Minibinder mutations against a shikimate kinase

The target is shikimate kinase from Peptoniphilaceae.

Target sequence: MKNIVIIGMPGVGKTSVADAIGAITGQTVIDIDREIEKQHGPIPDIFREKGEPHFRAIEKQTVAQAAKTENTVIATGGGSVLDEDNIRALRASGTLYWIRRPLEELAQNGRPLSAGGMNALKTLWDERKELYAEAADSEIKNETIKGTAEEIIKKHGQR

Starting binder, the first parent sequence: QSEFDDYLAYWRREFRRRRAGRRSPEEIEEEIEEFEEFFRNLASGSRERQRLAREVMSVALRQ

The two are predicted to dock like this:
Amino acid sequence: MKNIVIIGMPGVGKTSVADAIGAITGQTVIDIDREIEKQHGPIPDIFREKGEPHFRAIEKQTVAQAAKTENTVIATGGGSVLDEDNIRALRASGTLYWIRRPLEELAQNGRPLSAGGMNALKTLWDERKELYAEAADSEIKNETIKGTAEEIIKKHGQR
Amino acid sequence: QSEFDDYLAYWRREFRRRRAGRRSPEEIEEEIEEFEEFFRNLASGSRERQRLAREVMSVALRQ
Repeated sequence: MKNIVIIGMPGVGKTSVADAIGAITGQTVIDIDREIEKQHGPIPDIFREKGEPHFRAIEKQTVAQAAKTENTVIATGGGSVLDEDNIRALRASGTLYWIRRPLEELAQNGRPLSAGGMNALKTLWDERKELYAEAADSEIKNETIKGTAEEIIKKHGQR
Repeated sequence: QSEFDDYLAYWRREFRRRRAGRRSPEEIEEEIEEFEEFFRNLASGSRERQRLAREVMSVALRQ
């Protein structure tokens, strides 16, 4: 069976949904960020000490390895879609499910006073939303972890 | 000391550096305080949210 690949903004619940799918189906779960940290140390340290391009090279290598598996649930980092080679590798062996939450829910504060911060969050979304839309085979609002996991399992079984 | 706090310290230094000469030191510190409140709220609750905050912080530096 093709891999279940979960894409979307950081913080939308990709790891939680992947773990829930694995608990329901018994499939192996690979979290790309967790694999990176296991092999290379904390991601913030990598960014600070070696820079984003170095992190993206490690991420690409890790994605390529994960894409070689089958019947696996793969949770990706939010920036994986920035490199078309990642999407190509993941698509060759998997189906891509884009999970979303409204930006206001990602912010989790409901406070309008942080205009600069909210503008930066919107800019991040604007930079990535079309990449997610183009990469995804399905788009799902992540209202609950269990509900989203069950919807992905159902859609994946119809393929 | 969390990896997020270390990155935030780095972020503050870079923000000051990039804004120096474009704004008064007082304006810069006020902006940092507002952004930091947003970033900490955004980062609360999980490592996934800390990653979100870090990426939003990077965008804020570019602006």

Every structure and every effect on binding here is a computer prediction, not a measurement.

The first candidate changes binder phenylalanine 38 to leucine and glutamine 63 to threonine. Its predicted affinity falls far below the parent's. In helix 2, Phe38 lies against target Ser114, Gly117 and Met118, whereas leucine reaches only Leu113 and Gly117. Thr63 also loses glutamine's hydrogen bond to target Thr123, so either mutation could be responsible.

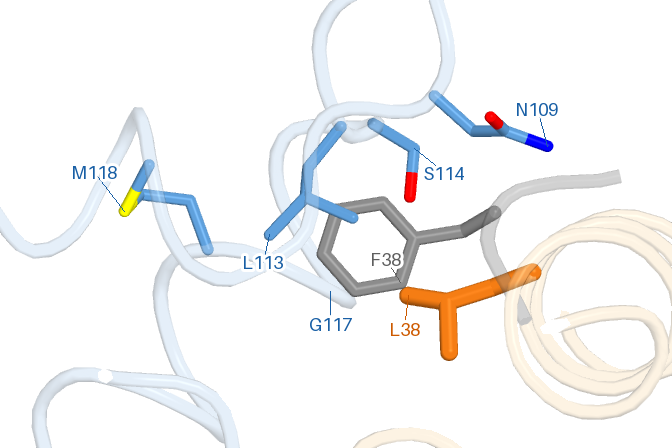
Phenylalanine 38 to leucine near target Ser114, Gly117 and Met118, with the old side chain gray, the new one orange and target residues blue. Each close-up shows one of several predicted models, with close polar atoms joined by dashes; the discussion ignores those that don't recur across predictions.

Changing tyrosine 7 to phenylalanine looks like a wash in the model. This helix 1 tyrosine only grazes target Pro44 and Arg48, and phenylalanine makes no lasting contact, so there seems little to lose.

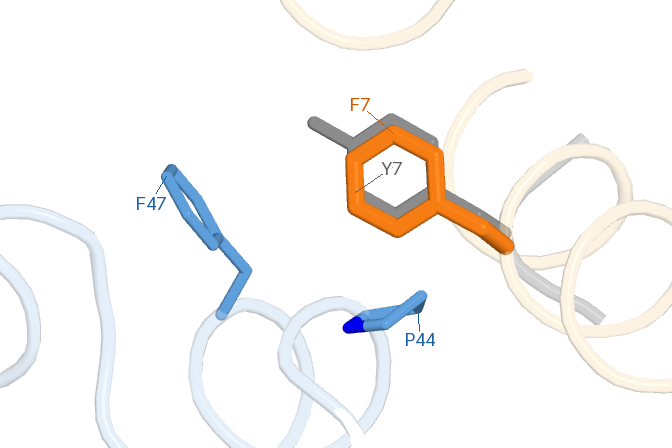
Tyrosine 7 to phenylalanine near target Pro44 and Phe47.

Under arginine 49 to glutamate and valine 59 to isoleucine, both in helix 3, predicted affinity moves sharply downward. Ile59 keeps valine's contacts with target Ala120, Thr123 and Leu124. Glu49, however, loses arginine's hydrogen bond to the backbone of target Leu106 and its packing against Gln108. A carboxylate cannot replace arginine as a donor, making position 49 the likelier cause.

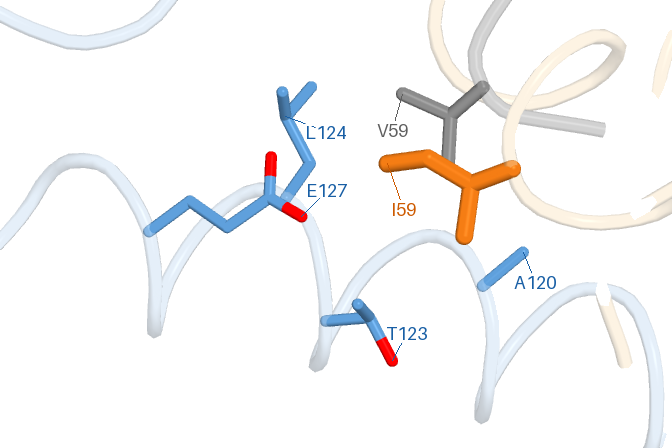
Valine 59 to isoleucine near target Ala120, Thr123 and Leu124.

The glutamate 48 to glutamine variant is predicted to be a worse binder than the parent sequence. Binder Glu48 hydrogen bonds to both the backbone and side chain of target Thr15, while glutamine merely brushes that region. This glycine-rich stretch resembles a phosphate-binding loop, which would suit a negative charge better than a neutral amide.

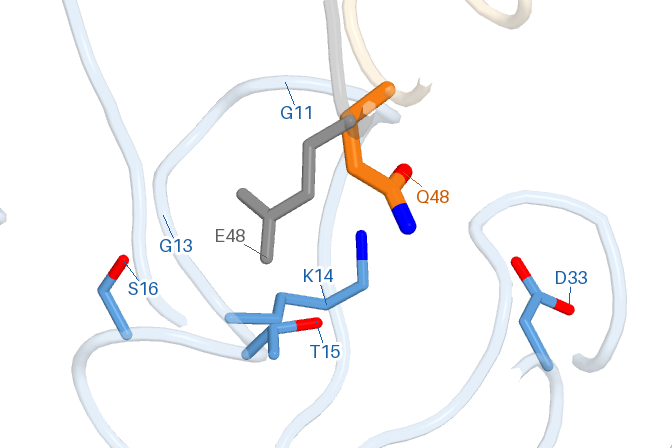
Glutamate 48 to glutamine near target Gly13, Lys14 and Thr15.

With arginine 51 to lysine and glutamine 63 to threonine, modelled binding holds about steady. Lys51 preserves the salt bridge and packing with target Asp33, so either positive side chain appears to serve. Thr63 again loses the bond to target Thr123. That bond seems dispensable, which points to position 38 as the trouble in the first candidate.

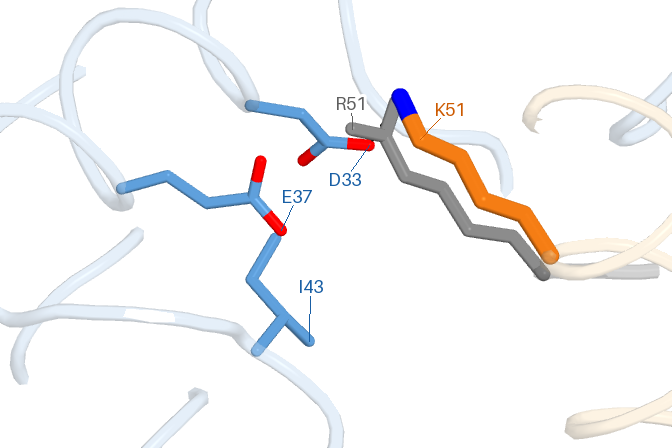
Arginine 51 to lysine near target Asp33 and Glu37.

Pairing arginine 51 to lysine with leucine 52 to tyrosine gives a predicted affinity far behind the parent's. The model cannot place this binder reliably, so its contacts cannot be read. Lys51 is tolerated in the previous candidate, leaving tyrosine the main suspect. Leu52 nestles against target Pro10 and Leu106, where a large, polar-tipped ring may not fit.

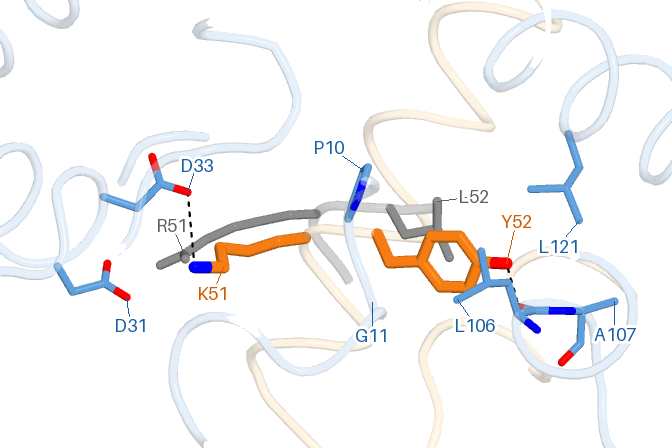
Leucine 52 to tyrosine and arginine 51 to lysine near target Pro10, Asp33 and Leu106.

Changing phenylalanine 38 to asparagine and asparagine 41 to alanine looks like a downgrade in the prediction. Position 41 has only glancing contacts before and after. Asn38 touches target Leu113 and hydrogen bonds to Ser114, but gives up Gly117 and Met118. As with leucine, the smaller side chain probably cannot replace the ring's broad packing, though neither substitution is tested alone.

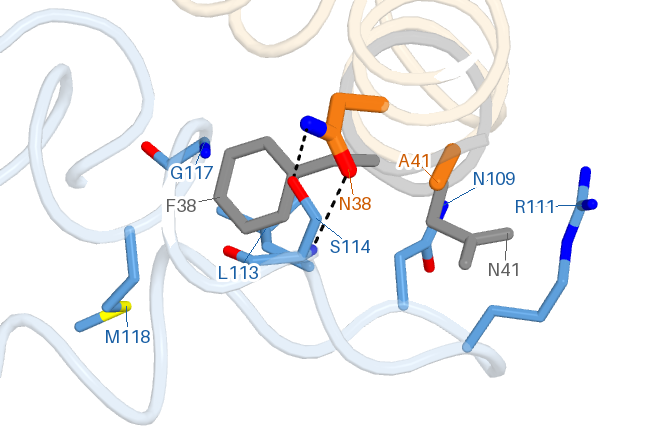
Phenylalanine 38 to asparagine and asparagine 41 to alanine near target Arg111, Leu113, Ser114 and Met118.

Under glutamate 3 to leucine and glutamate 55 to aspartate, computed affinity hardly moves. In helix 1, Leu3 keeps target Pro44 and trades Pro42 for Arg48. In helix 3, the shorter Asp55 retains target Leu124 and the salt bridge to Arg128 but loses the bridge to Arg56. Both mutations may be mild, or their effects may cancel.

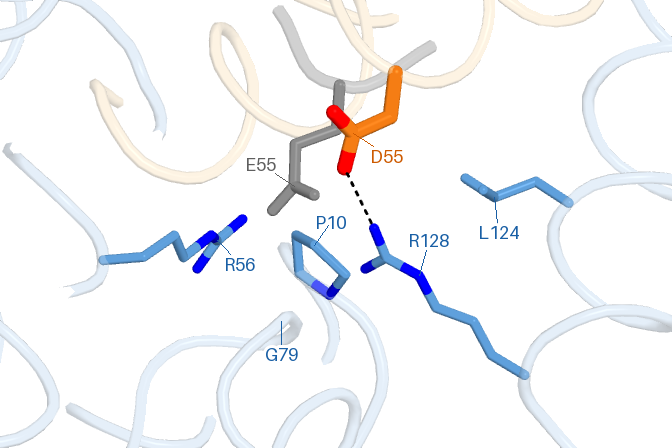
Glutamate 55 to aspartate near target Arg56, Leu124 and Arg128.

The arginine 49 to lysine variant is expected to bind less well than the parent sequence. Lysine still rests on target Leu106 but loses the backbone hydrogen bond and the Gln108 contact. Positive charge alone is apparently not enough.

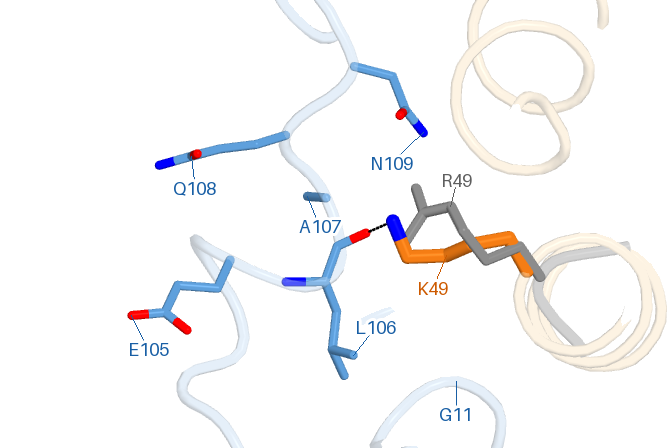
Arginine 49 to lysine near target Leu106 and Gln108.

With arginine 49 to histidine, binding drops, according to the model. Histidine only skims target Gly11 and Gln108. It can donate a hydrogen bond, but is probably too short to reach the Leu106 backbone.

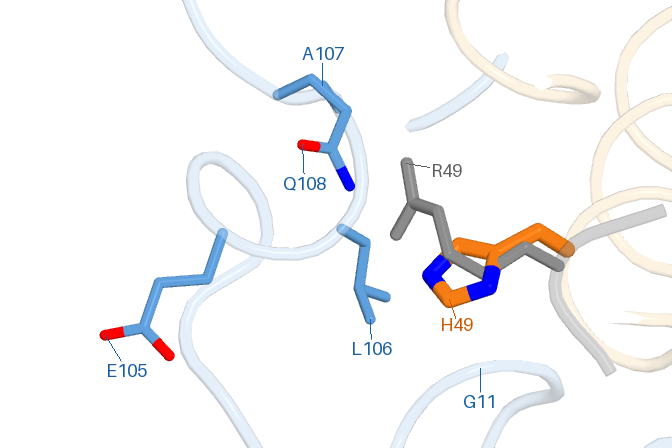
Arginine 49 to histidine near target Gly11, Leu106 and Gln108.

The predicted affinity conferred by valine 56 to leucine trails that of the parent. Binder Val56, in helix 3, sits against target Ala120 and Leu121, and leucine adds Leu124. Elsewhere, binder Phe38 loses target Met118 and binder Arg49 loses target Gln108. The extra bulk may shift the binder and loosen other contacts.

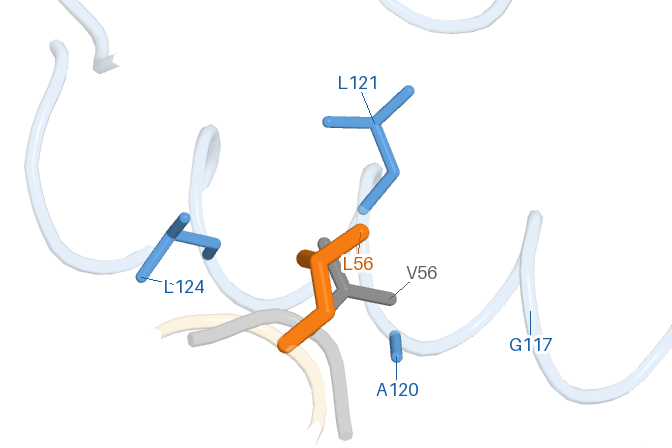
Valine 56 to leucine near target Ala120, Leu121 and Leu124.

Arginine 49 to phenylalanine comes out as a predicted downgrade. The ring lies against target Gly11 and Leu106 but cannot donate arginine's hydrogen bond, and binder Leu52 loses its own contact with Leu106. Nonpolar packing seems a poor substitute here.

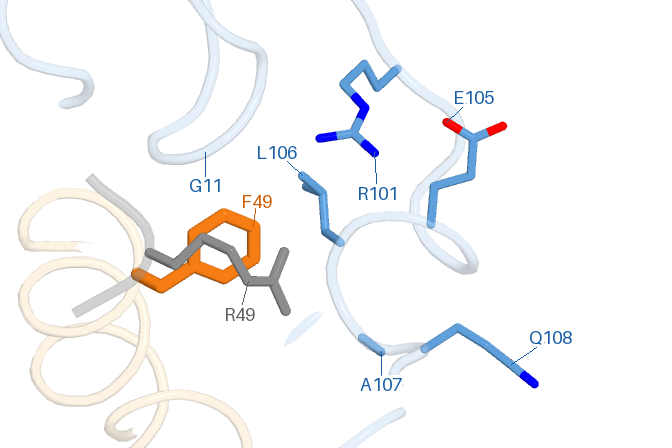
Arginine 49 to phenylalanine near target Gly11 and Leu106.

Under arginine 49 to lysine and arginine 54 to lysine, modelled affinity moves downward. Lys49 now only grazes target Gly11, while Lys54 keeps target Phe47 but loses Pro44. Since Lys49 already does worse alone, the loss need not involve position 54.

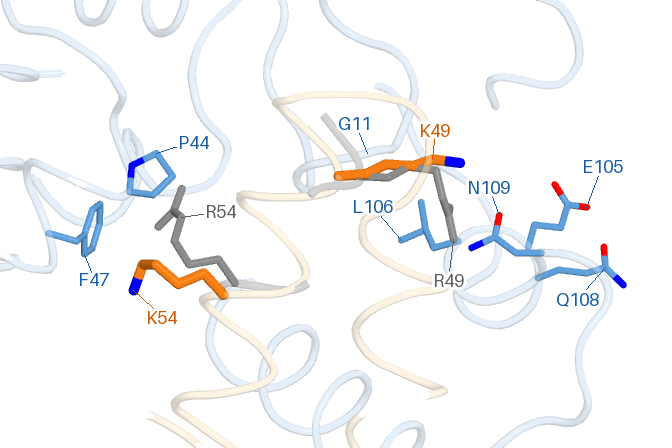
Arginines 49 and 54 to lysine near target Gly11, Pro44, Phe47 and Leu106.

The glutamate 3 to proline variant is predicted to be a better binder than the parent sequence. Both residues contact target Pro42 and Pro44, so the local contacts alone do not explain the gain. Proline may suit this nonpolar patch and the start of helix 1, and it removes a negative charge near target Asp45. Farther away, binder Glu48 gains a hydrogen bond to the backbone of target Gly13, while binder Arg49 loses its packing on target Gln108. This candidate becomes the parent sequence.

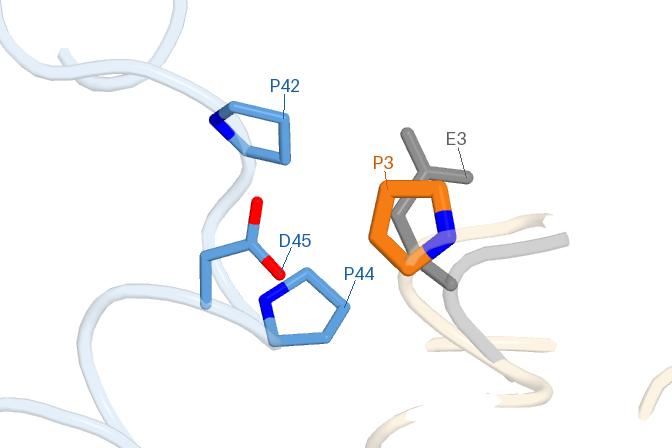
Glutamate 3 to proline near target Pro42, Pro44 and Asp45.

With aspartate 6 to arginine and tyrosine 10 to phenylalanine, both in helix 1, predicted binding rises. Asp6 sits close to the like charge of target Asp45. Arg6 forms a salt bridge with it instead, and lies against target Arg48 despite their shared charge. Phe10 keeps tyrosine's contact with that arginine. Turning repulsion into attraction is a plausible explanation, but the two mutations are not separated. Both join Pro3 in the new parent sequence.

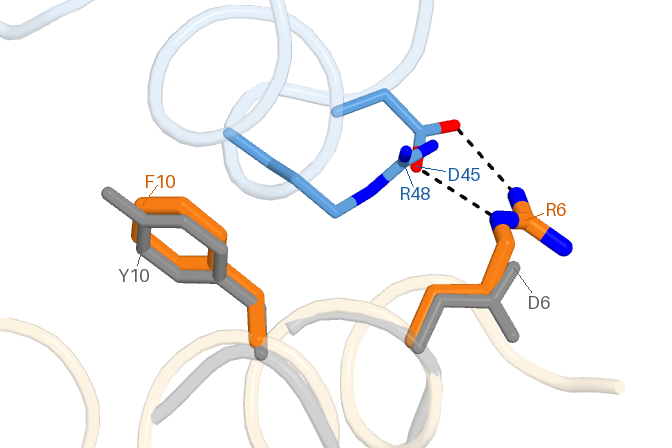
Aspartate 6 to arginine and tyrosine 10 to phenylalanine near target Asp45 and Arg48.

The computed affinity conferred by arginine 62 to methionine roughly equals the parent's. The salt bridge to target Glu127 disappears, and methionine finds no stable partner. At the end of helix 3, this bridge may be too exposed to water to contribute much.

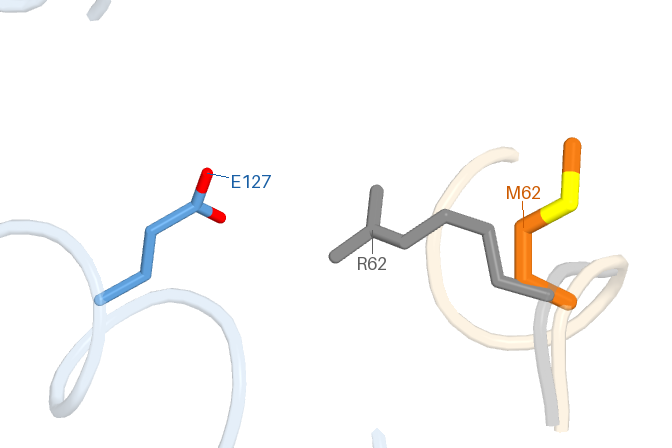
Arginine 62 to methionine near target Glu127.

Arginine 49 to serine looks like a large downgrade in the model. Serine makes no persistent contact with the target, losing both Leu106 and Gln108. Every replacement tried here loses the Leu106 backbone bond, suggesting that arginine's reach and hydrogen-bonding tip matter together.

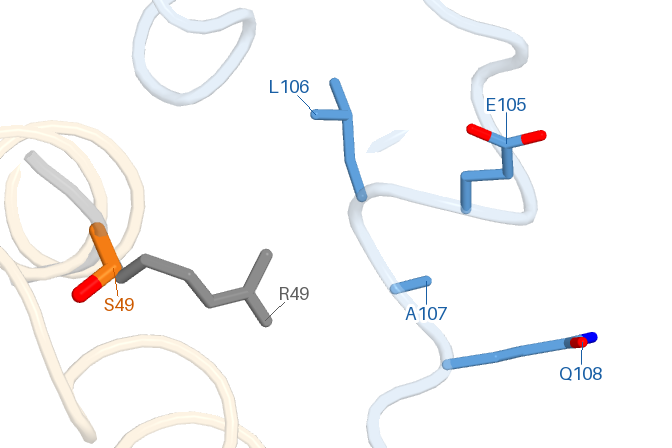
Arginine 49 to serine near target Leu106 and Gln108.

The best design carries glutamate 3 to proline, aspartate 6 to arginine and tyrosine 10 to phenylalanine. It is predicted to bind far better than the starting binder, with a confidently modelled interface.

Final sequence: QSPFDRYLAFWRREFRRRRAGRRSPEEIEEEIEEFEEFFRNLASGSRERQRLAREVMSVALRQ

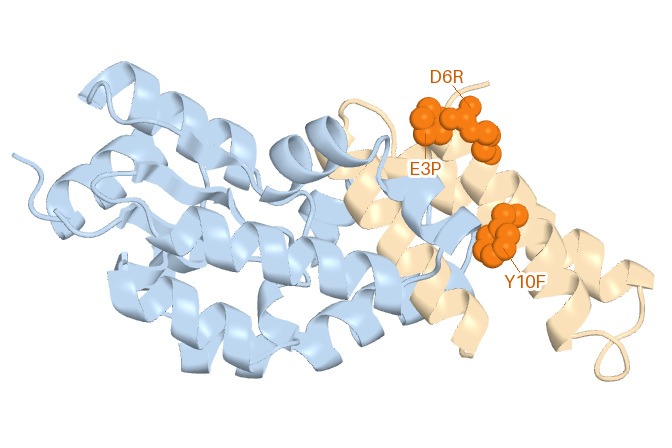
The whole final complex, with the target pale blue, the binder pale orange and side chains that differ from the start as orange spheres.

Against this target, the predictions favor a binder that keeps its helix 3 core: a carboxylate at 48 for target Thr15, arginine at 49 for the target Leu106 backbone, and compact nonpolar residues at 52 and 56, probably leucine for target Pro10 and Leu106 and valine for target Ala120 and Leu121. Salt bridges from a positive residue at 51 and a negative one at 55 persist in the tolerated variants. In helix 2, phenylalanine at 38 appears to suit target Gly117 and Met118. In helix 1, the predictions favor proline at 3 against the target's prolines, and Arg6 together with Phe10 beside target Asp45 and Arg48. Binder positions 7, 62 and 63 seem more forgiving. The predictions argue against replacing Arg49, neutralizing Glu48 or enlarging Val56, and less directly against enlarging Leu52, shrinking Phe38 or placing a negative charge beside target Asp45.